User: The target is a DSBA-like thioredoxin domain-containing protein.

Target sequence: MSPLKVEFFHDVVCGWCFVLAPRLKQLQDELNLDVQHRSFILQTSREAMVERFGSMPKAKETILSHWLSCSRAEDVKRINIEAMRQQDFEYPTGLLAGLACQTAKALGGNEGHERMFDRLQEAHLVQARNIGDRATVLAVAAEADFDPLAFATAFDQQAPQMLEEELAQGRRLGISSVPSLVIDGRYLVPGALSLEQLRQTFIQVRANQKQAQGATQ

Starting minibinder: MDEFLNELIASVFRIPLDEINIIFNLEEYLLDRVYKKAKENLDEEDAEEIMEEAEEYIEERFFFGQ

Here is the predicted structure of the unmutated complex.
């Protein structure tokens, strides 16, 4: 049985992506999924954050209230709302983290992207580090075993175009929210479904493939 | 019931890609699909209860991932 292709669209700052990723990883082994990671950026600038939320302090307050829902839904509790609340830096956009994920993809392919994404999400959601700060993002990359010089060079010189192209890919597919899964190039699954809901989703997609092949008129 | 609900959500939240560009309100689209599926299997009172649960589920988890 060939692997089922799944494109996982995510933003590092996304709490629901952090909830979904472990569920998808478990099912990847269970159901023979080929999970390809794709960057999405919820807000690309400080100005976009202010326009959406009213102010940077209000953005942080609103987003941390959403982290509460994410924390309640986690299968293993890791999100640290209070650690982030106590920080003095402005709540970051996912832009630098997205550039870091593209850098990791340039250096280590899809596995590199996944590893960078996971480490940056831990840095952001668990450790309350400032992933809107270049030095912090580069430190996390070194902790994830990327070569510091090669990473910094690609981050500055190669990642911007890669990110723009991957964001354009998401727009062409109609991706407007995260987390989102594109399954078999045919279906979009928005939202952080539970482990069992995800399992049923993949089982149903495989069943539809067999029915379509057998029922072709 | 939990197994039925999980299969219902899995079916409804699986959206053909060629329909995405014509959906103006994804929440309304999903709720309409939940209602149609619930009505296929449940009486009106039970279907309305499922709708209330679906609205809470979507509002909690479908706010662009922040």
């Amino acid at each position: 049985m060939s692997p089922l292709k799944v494109e996982f669209f995510h933003d590092v700052v996304c709490g629901w992506c952090f909830v979904l990723a472990p569920r998808l990883k478990q099912l990847q082994d269970e159901l023979n999924l080929d999970v390809q990671h794709r960057s999405f950026i919820l807000q690309t600038s400080r100005e976009a954050m202010v326009e959406r939320f009213g102010s940077m302090p209000k953005a942080k307050e609103t987003i941390l209230s959403h982290w509460l829902s994410c924390s309640r839904a986690e299968d293993v509790k890791r999100i640290n709302i209070e650690a982030m609340r106590q920080q003095d830096f402005e709540y970051p956009t996912g832009l630098l983290a997205g550039l870091a994920c593209q850098t990791a993809k340039a250096l280590g392919g899809n596995e590199g992207h996944e590893r960078m994404f996971d480490r940056l999400q831990e840095a952001h959601l668990v450790q309350a580090r400032n992933i809107g700060d270049r030095a912090t993002v580069l430190a996390v990359a070194a902790e994830a075993d990327f070569d510091p010089l090669a990473f910094a060079t690609a981050f500055d010189q190669q990642a911007p175009q890669m990110l723009e192209e991957e964001l354009a890919q998401g727009r062409r597919l109609g991706i407007s929210s995260v987390p989102s899964l594109v399954i078999d190039g045919r279906y979009l699954v928005p939202g952080a479904l539970s482990l069992e809901q995800l399992r049923q989703t993949f089982i149903q997609v495989r069943a539809n493939q067999k029915q379509a092949q057998g029922a072709t008129q | 019931m939990d197994e039925f609900l999980n299969e219902l959500i899995a079916s409804v939240f699986r959206i053909p890609l060629d329909e995405i560009n014509i959906i103006f309100n994804l929440e309304e689209y999903l709720l309409d699909r939940v209602y149609k599926k619930a009505k296929e299997n449940l009486d009106e009172e039970d279907a309305e209860e499922i709708m209330e649960e679906a609205e809470e589920y979507i509002e909690e988890r479908f706010f662009f991932g922040q």

Expert: Every structure here is computed and every statement about binding is a prediction from a modeled interface, not a measurement.

User: What does A10G/P16A do to the binder?

Expert: It is predicted to destabilize the complex greatly. A10, in the first helix, originally rests against target Q200 and T201, while loop residue P16 grazes target R186 and Y187. The variant has no reliable placement. Both mutations add backbone flexibility, which may loosen this region.

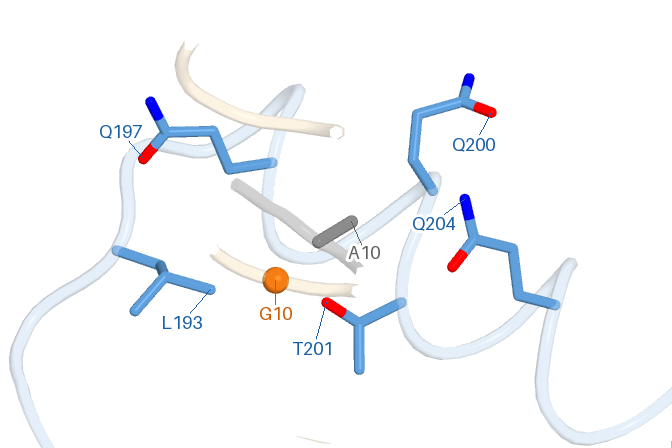
A10G on the earlier pose near target Q197, Q200 and T201, with old side chains gray, new ones orange and target residues blue. Dashes in these pictures mark polar contacts in a single prediction; the description keeps to bonds found in a majority of the models.

User: How about A10M/I15Y/R61I/F62Y?

Expert: This is a much poorer predicted binder, with no dependable pose. Originally, I15 makes a backbone hydrogen bond with target L188 and joins F62 against target P190, while R61 lies on target W16. Larger side chains may crowd these sites, but the four effects cannot be separated.

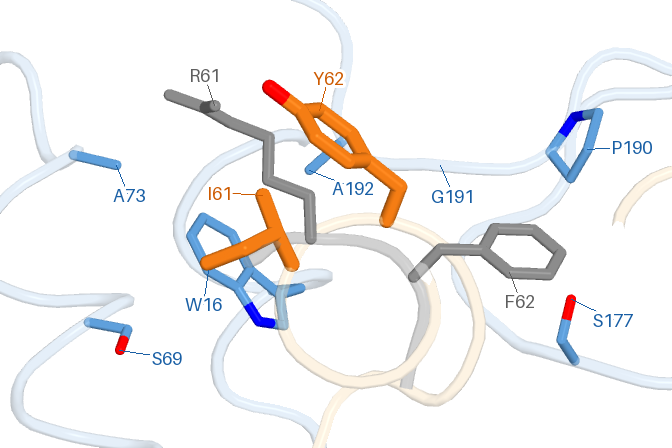
F62Y and R61I near target W16, P190 and G191.

User: And L26F/F64Y?

Expert: The pair is expected to reduce affinity. Position 26, in the third helix, trades a light touch on target P190 for one on S176. Loop position 64 goes from brushing target L42 and R52 to resting on H66. These contacts do not explain the decline.

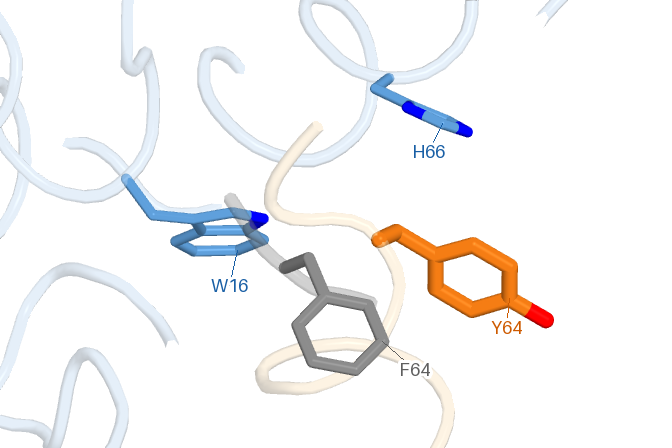
F64Y near target W16 and H66, with the old binder laid onto the new pose.

User: What happens with N6K/A10S/Y57I/F64H?

Expert: That is predicted to be very harmful. In the starting design, N6, A10 and Y57 meet the target helix bearing E196, Q197 and Q200, with Y57 hydrogen-bonding to Q197. Disturbing all three may undo that patch, though the variant's pose is too uncertain to tell.

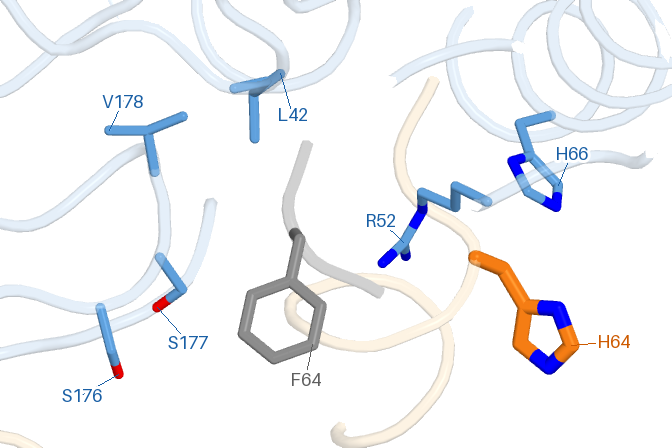
F64H on the earlier pose, near target L42, R52 and H66.

User: What about F13V/E60V/F63Y/Q66A?

Expert: It is a poorer predicted binder. V13 keeps target L193 and adds V189, and V60 retains the backbone hydrogen bond to target W16. In the tail, however, position 63 leaves target H66, and A66 loses target I63 and only skims L42. Binder I9 also loses target L193. These losses plausibly outweigh the gains.

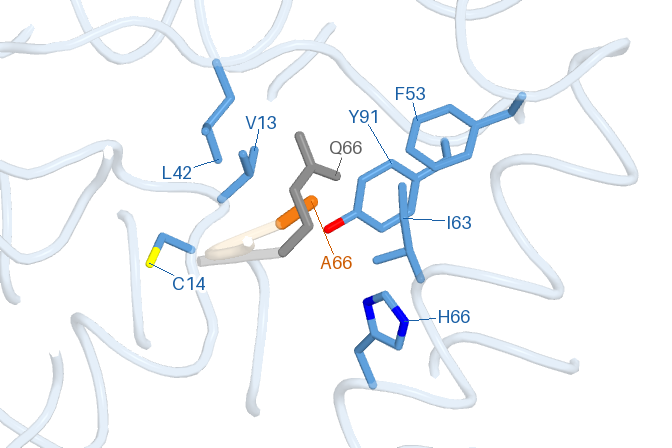
Q66A near target L42, F53 and I63.

User: What does L5F do?

Expert: It is predicted to stabilize the complex and becomes the running best. L5, in the first helix, has no lasting target contact, whereas F5 just reaches target Q197. The ring may extend the interface, though so light a touch is a thin explanation.

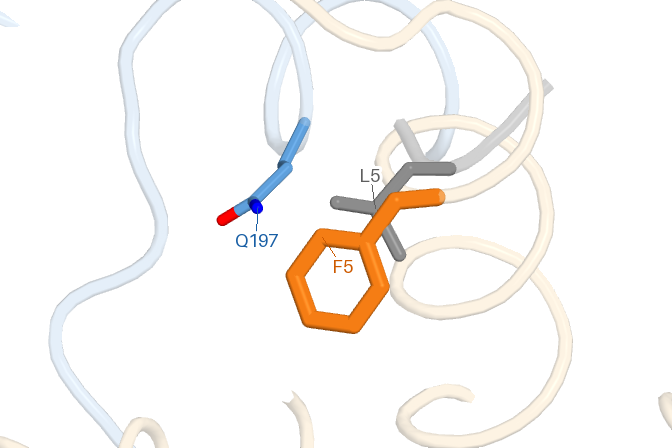
L5F beside target Q197.

User: And F24E/F64N on top of that?

Expert: This is expected to enhance affinity, so both mutations join the running best. Loop position 24 stays off the target. F64, which now lies on target H66 and makes a backbone hydrogen bond to W16, gives way to an asparagine brushing target L42, S177 and V178. Binder R61 also nears the like-charged target R23. The contacts do not account for the gain.

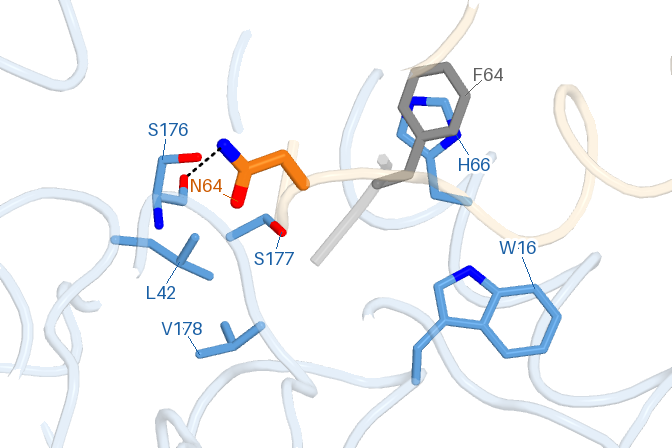
F64N near target W16, H66 and S177.

User: How does R14E/Q66K fare?

Expert: It is expected to reduce affinity sharply. Loop residue E14 keeps target Y187 and adds a hydrogen bond to N208, but K66 loses the glutamine's contact with target F53 and finds no replacement. Either the detached tail or a carboxylate near nonpolar target groups could be responsible.

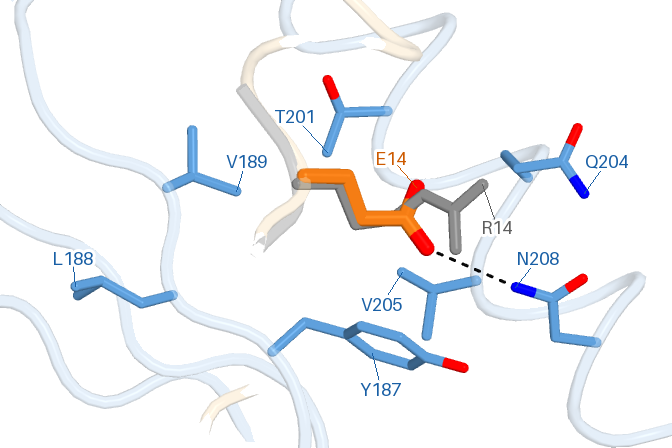
R14E near target Y187, V205 and N208.

User: What about N6D/R14L/L17Y/Y57F?

Expert: It is a better predicted binder and the new running best. D6 preserves the hydrogen bond to target Q197. L14 adds target Q204 and V205 to its Y187 contact. Y17, in the second helix, keeps the backbone bond to target R186, spreads across L173, V182, Y187 and L188, and hydrogen-bonds to the L173 backbone. F57, in the fourth helix, gives up its hydrogen bond to target Q197 but gains L193. Broader nonpolar contact probably helps, though no mutation is isolated.

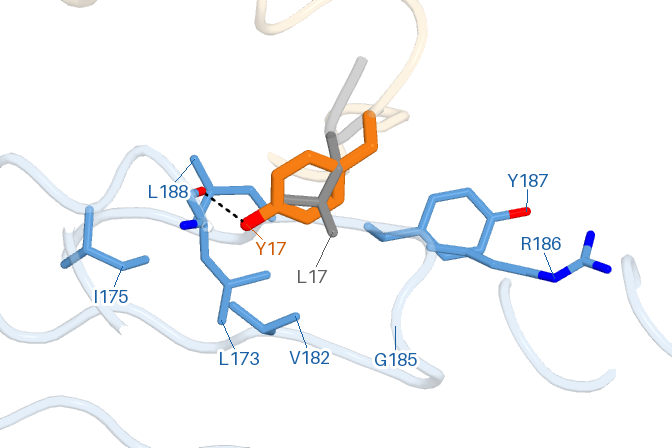
L17Y among target L173, V182, R186 and L188.

User: What does N21P/D43P do?

Expert: It is predicted to be harmless, with no real gain, so the running best stands. Neither position, in the second helix and a loop respectively, engages the target before or after, although binder F63 loses target I63.

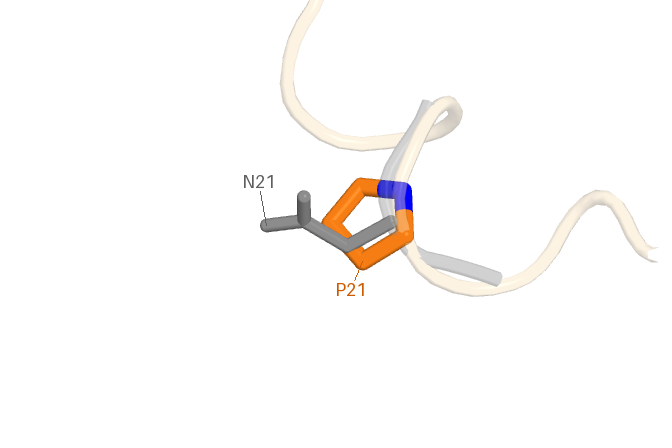
N21P, with no target residue close enough to draw.

User: And E44P?

Expert: Predicted affinity is essentially unchanged, and the mutation is not kept. Both side chains stay clear of the target, and the beginning of the fourth helix is a plausible place to tolerate proline.

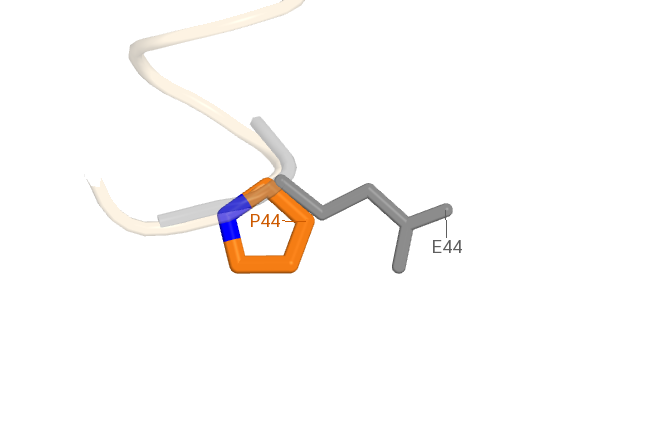
E44P, with no target residue within drawing range.

User: How about D6Y?

Expert: This is predicted to destabilize the complex severely. Tyrosine still touches target Q197 but loses the hydrogen bond and the E196 contact. Nearby, binder I9 loses target L193 and A10 loses Q200. The bulky ring probably displaces the first helix, where the shorter asparagine and aspartate both fit.

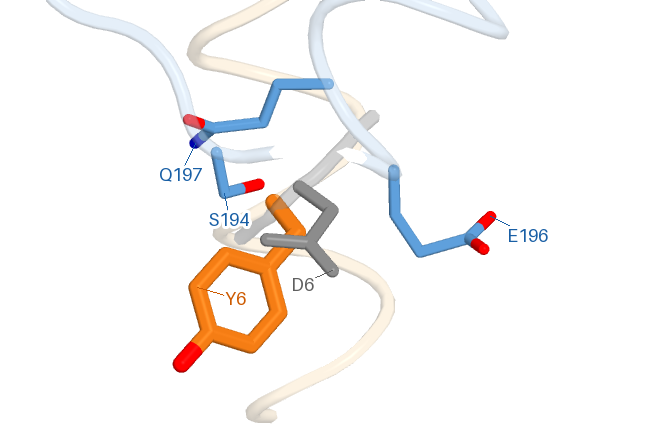
D6Y near target S194, E196 and Q197.

User: What happens with I9Q/L14N/G65W/Q66I?

Expert: It is a far poorer predicted binder that cannot be placed with confidence. In the running best, I9 covers target L193, L14 meets target Y187 and V205, and Q66 contacts target V13, I63 and Y91. Polar replacements at 9 and 14 may weaken nonpolar contacts, and tryptophan may not fit where G65 skirts target L42 and F53.

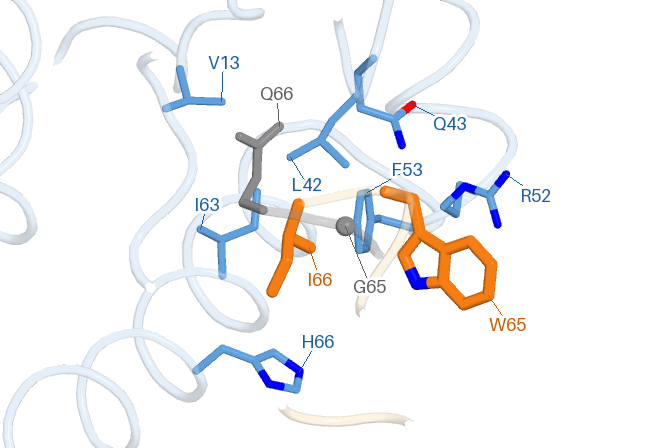
Q66I and G65W near target L42, F53 and I63.

User: And F13P/Y17H/R61Q/F63M?

Expert: The set is predicted to be highly harmful, leaving no trustworthy pose. It replaces F13 on target P190 and L193, Y17 in its broad patch, R61 on target W16, and F63 against target F53, T62, I63 and H66. Proline may also distort the first helix, but the cause is unresolved.

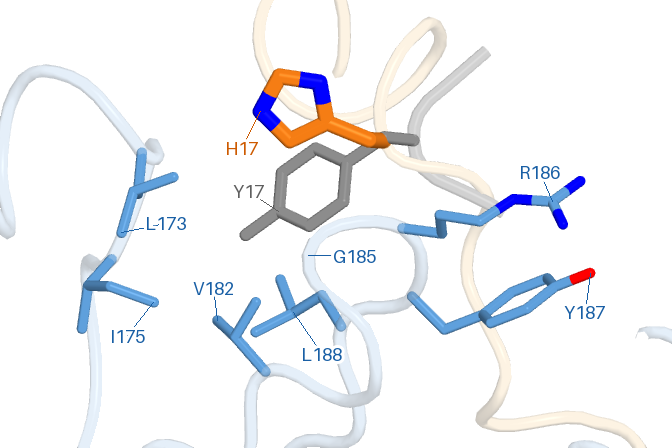
Y17H near target L173, V182 and R186.

User: What about Y17M/I20V/Y29F/G65S?

Expert: The predicted effect is neutral, so the running best remains. M17 touches the same target residues as tyrosine and keeps the R186 backbone bond, suggesting that the lost hydrogen bond to L173 is dispensable. V20 retains target L188 and adds G174, position 29 stays off the target, and S65 makes only glancing contacts.

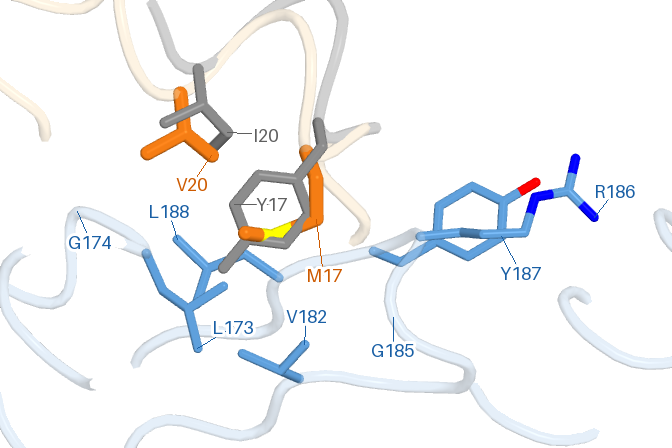
Y17M and I20V near target L173, G174 and L188.

User: What does F62I do?

Expert: It is predicted to be harmless but no improvement, and is not kept. Isoleucine, in the fourth helix, still sits against target P190, so a ring seems unnecessary. Binder R61 gains contact with target A192, while F63 loses target F53 and T62.

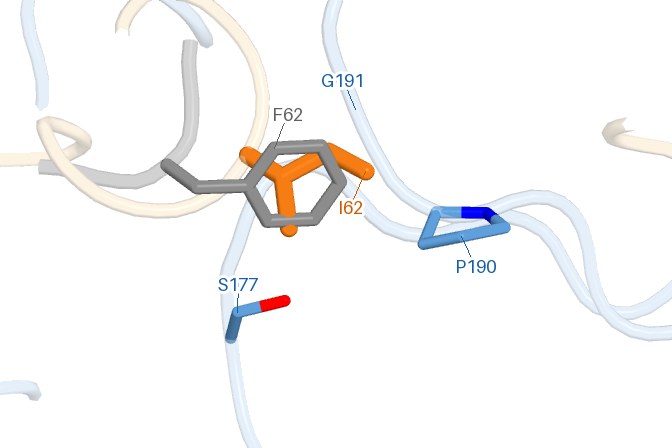
F62I near target S177, P190 and G191.

User: Which design is best overall, and what does this target want?

Expert: The best carries L5F/N6D/R14L/L17Y/F24E/Y57F/F64N and is a far better predicted binder than the start, with a confidently modeled interface.

Its sequence: MDEFFDELIASVFLIPYDEINIIENLEEYLLDRVYKKAKENLDEEDAEEIMEEAEEFIEERFFNGQ

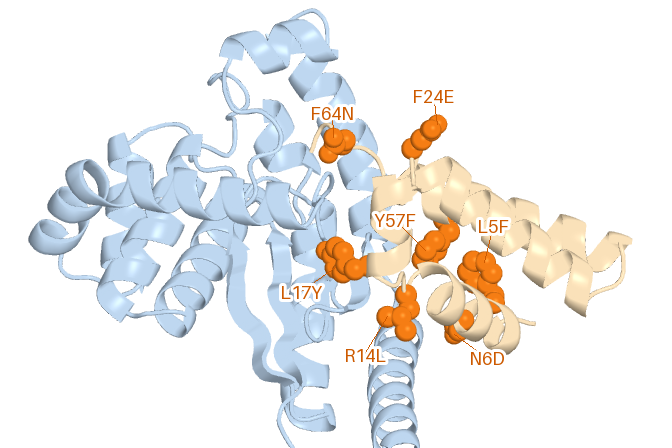
The final complex, with the target pale blue, the binder pale orange and changed side chains as orange spheres.

The predictions favor backbone hydrogen bonds from binder I15 and Y17 to target L188 and R186, surrounded by nonpolar contacts. These include leucine at 14 against target Y187 and V205, tyrosine or methionine at 17 against target L173 and V182, and I9, F13 and F57 over target L193. Near target Q197, they favor a short hydrogen-bonding residue at 6 and phenylalanine at 5. Position 62 accepts phenylalanine or isoleucine against target P190, while R61 meets target W16, and F63 and Q66 hold the tail around target I63.

The clearest thing to avoid is a bulky ring at 6. Replacing A10 or Q66, or putting polar residues at 9 and 14, also accompanies poorer predicted binding, though only in combined mutations that leave individual blame uncertain.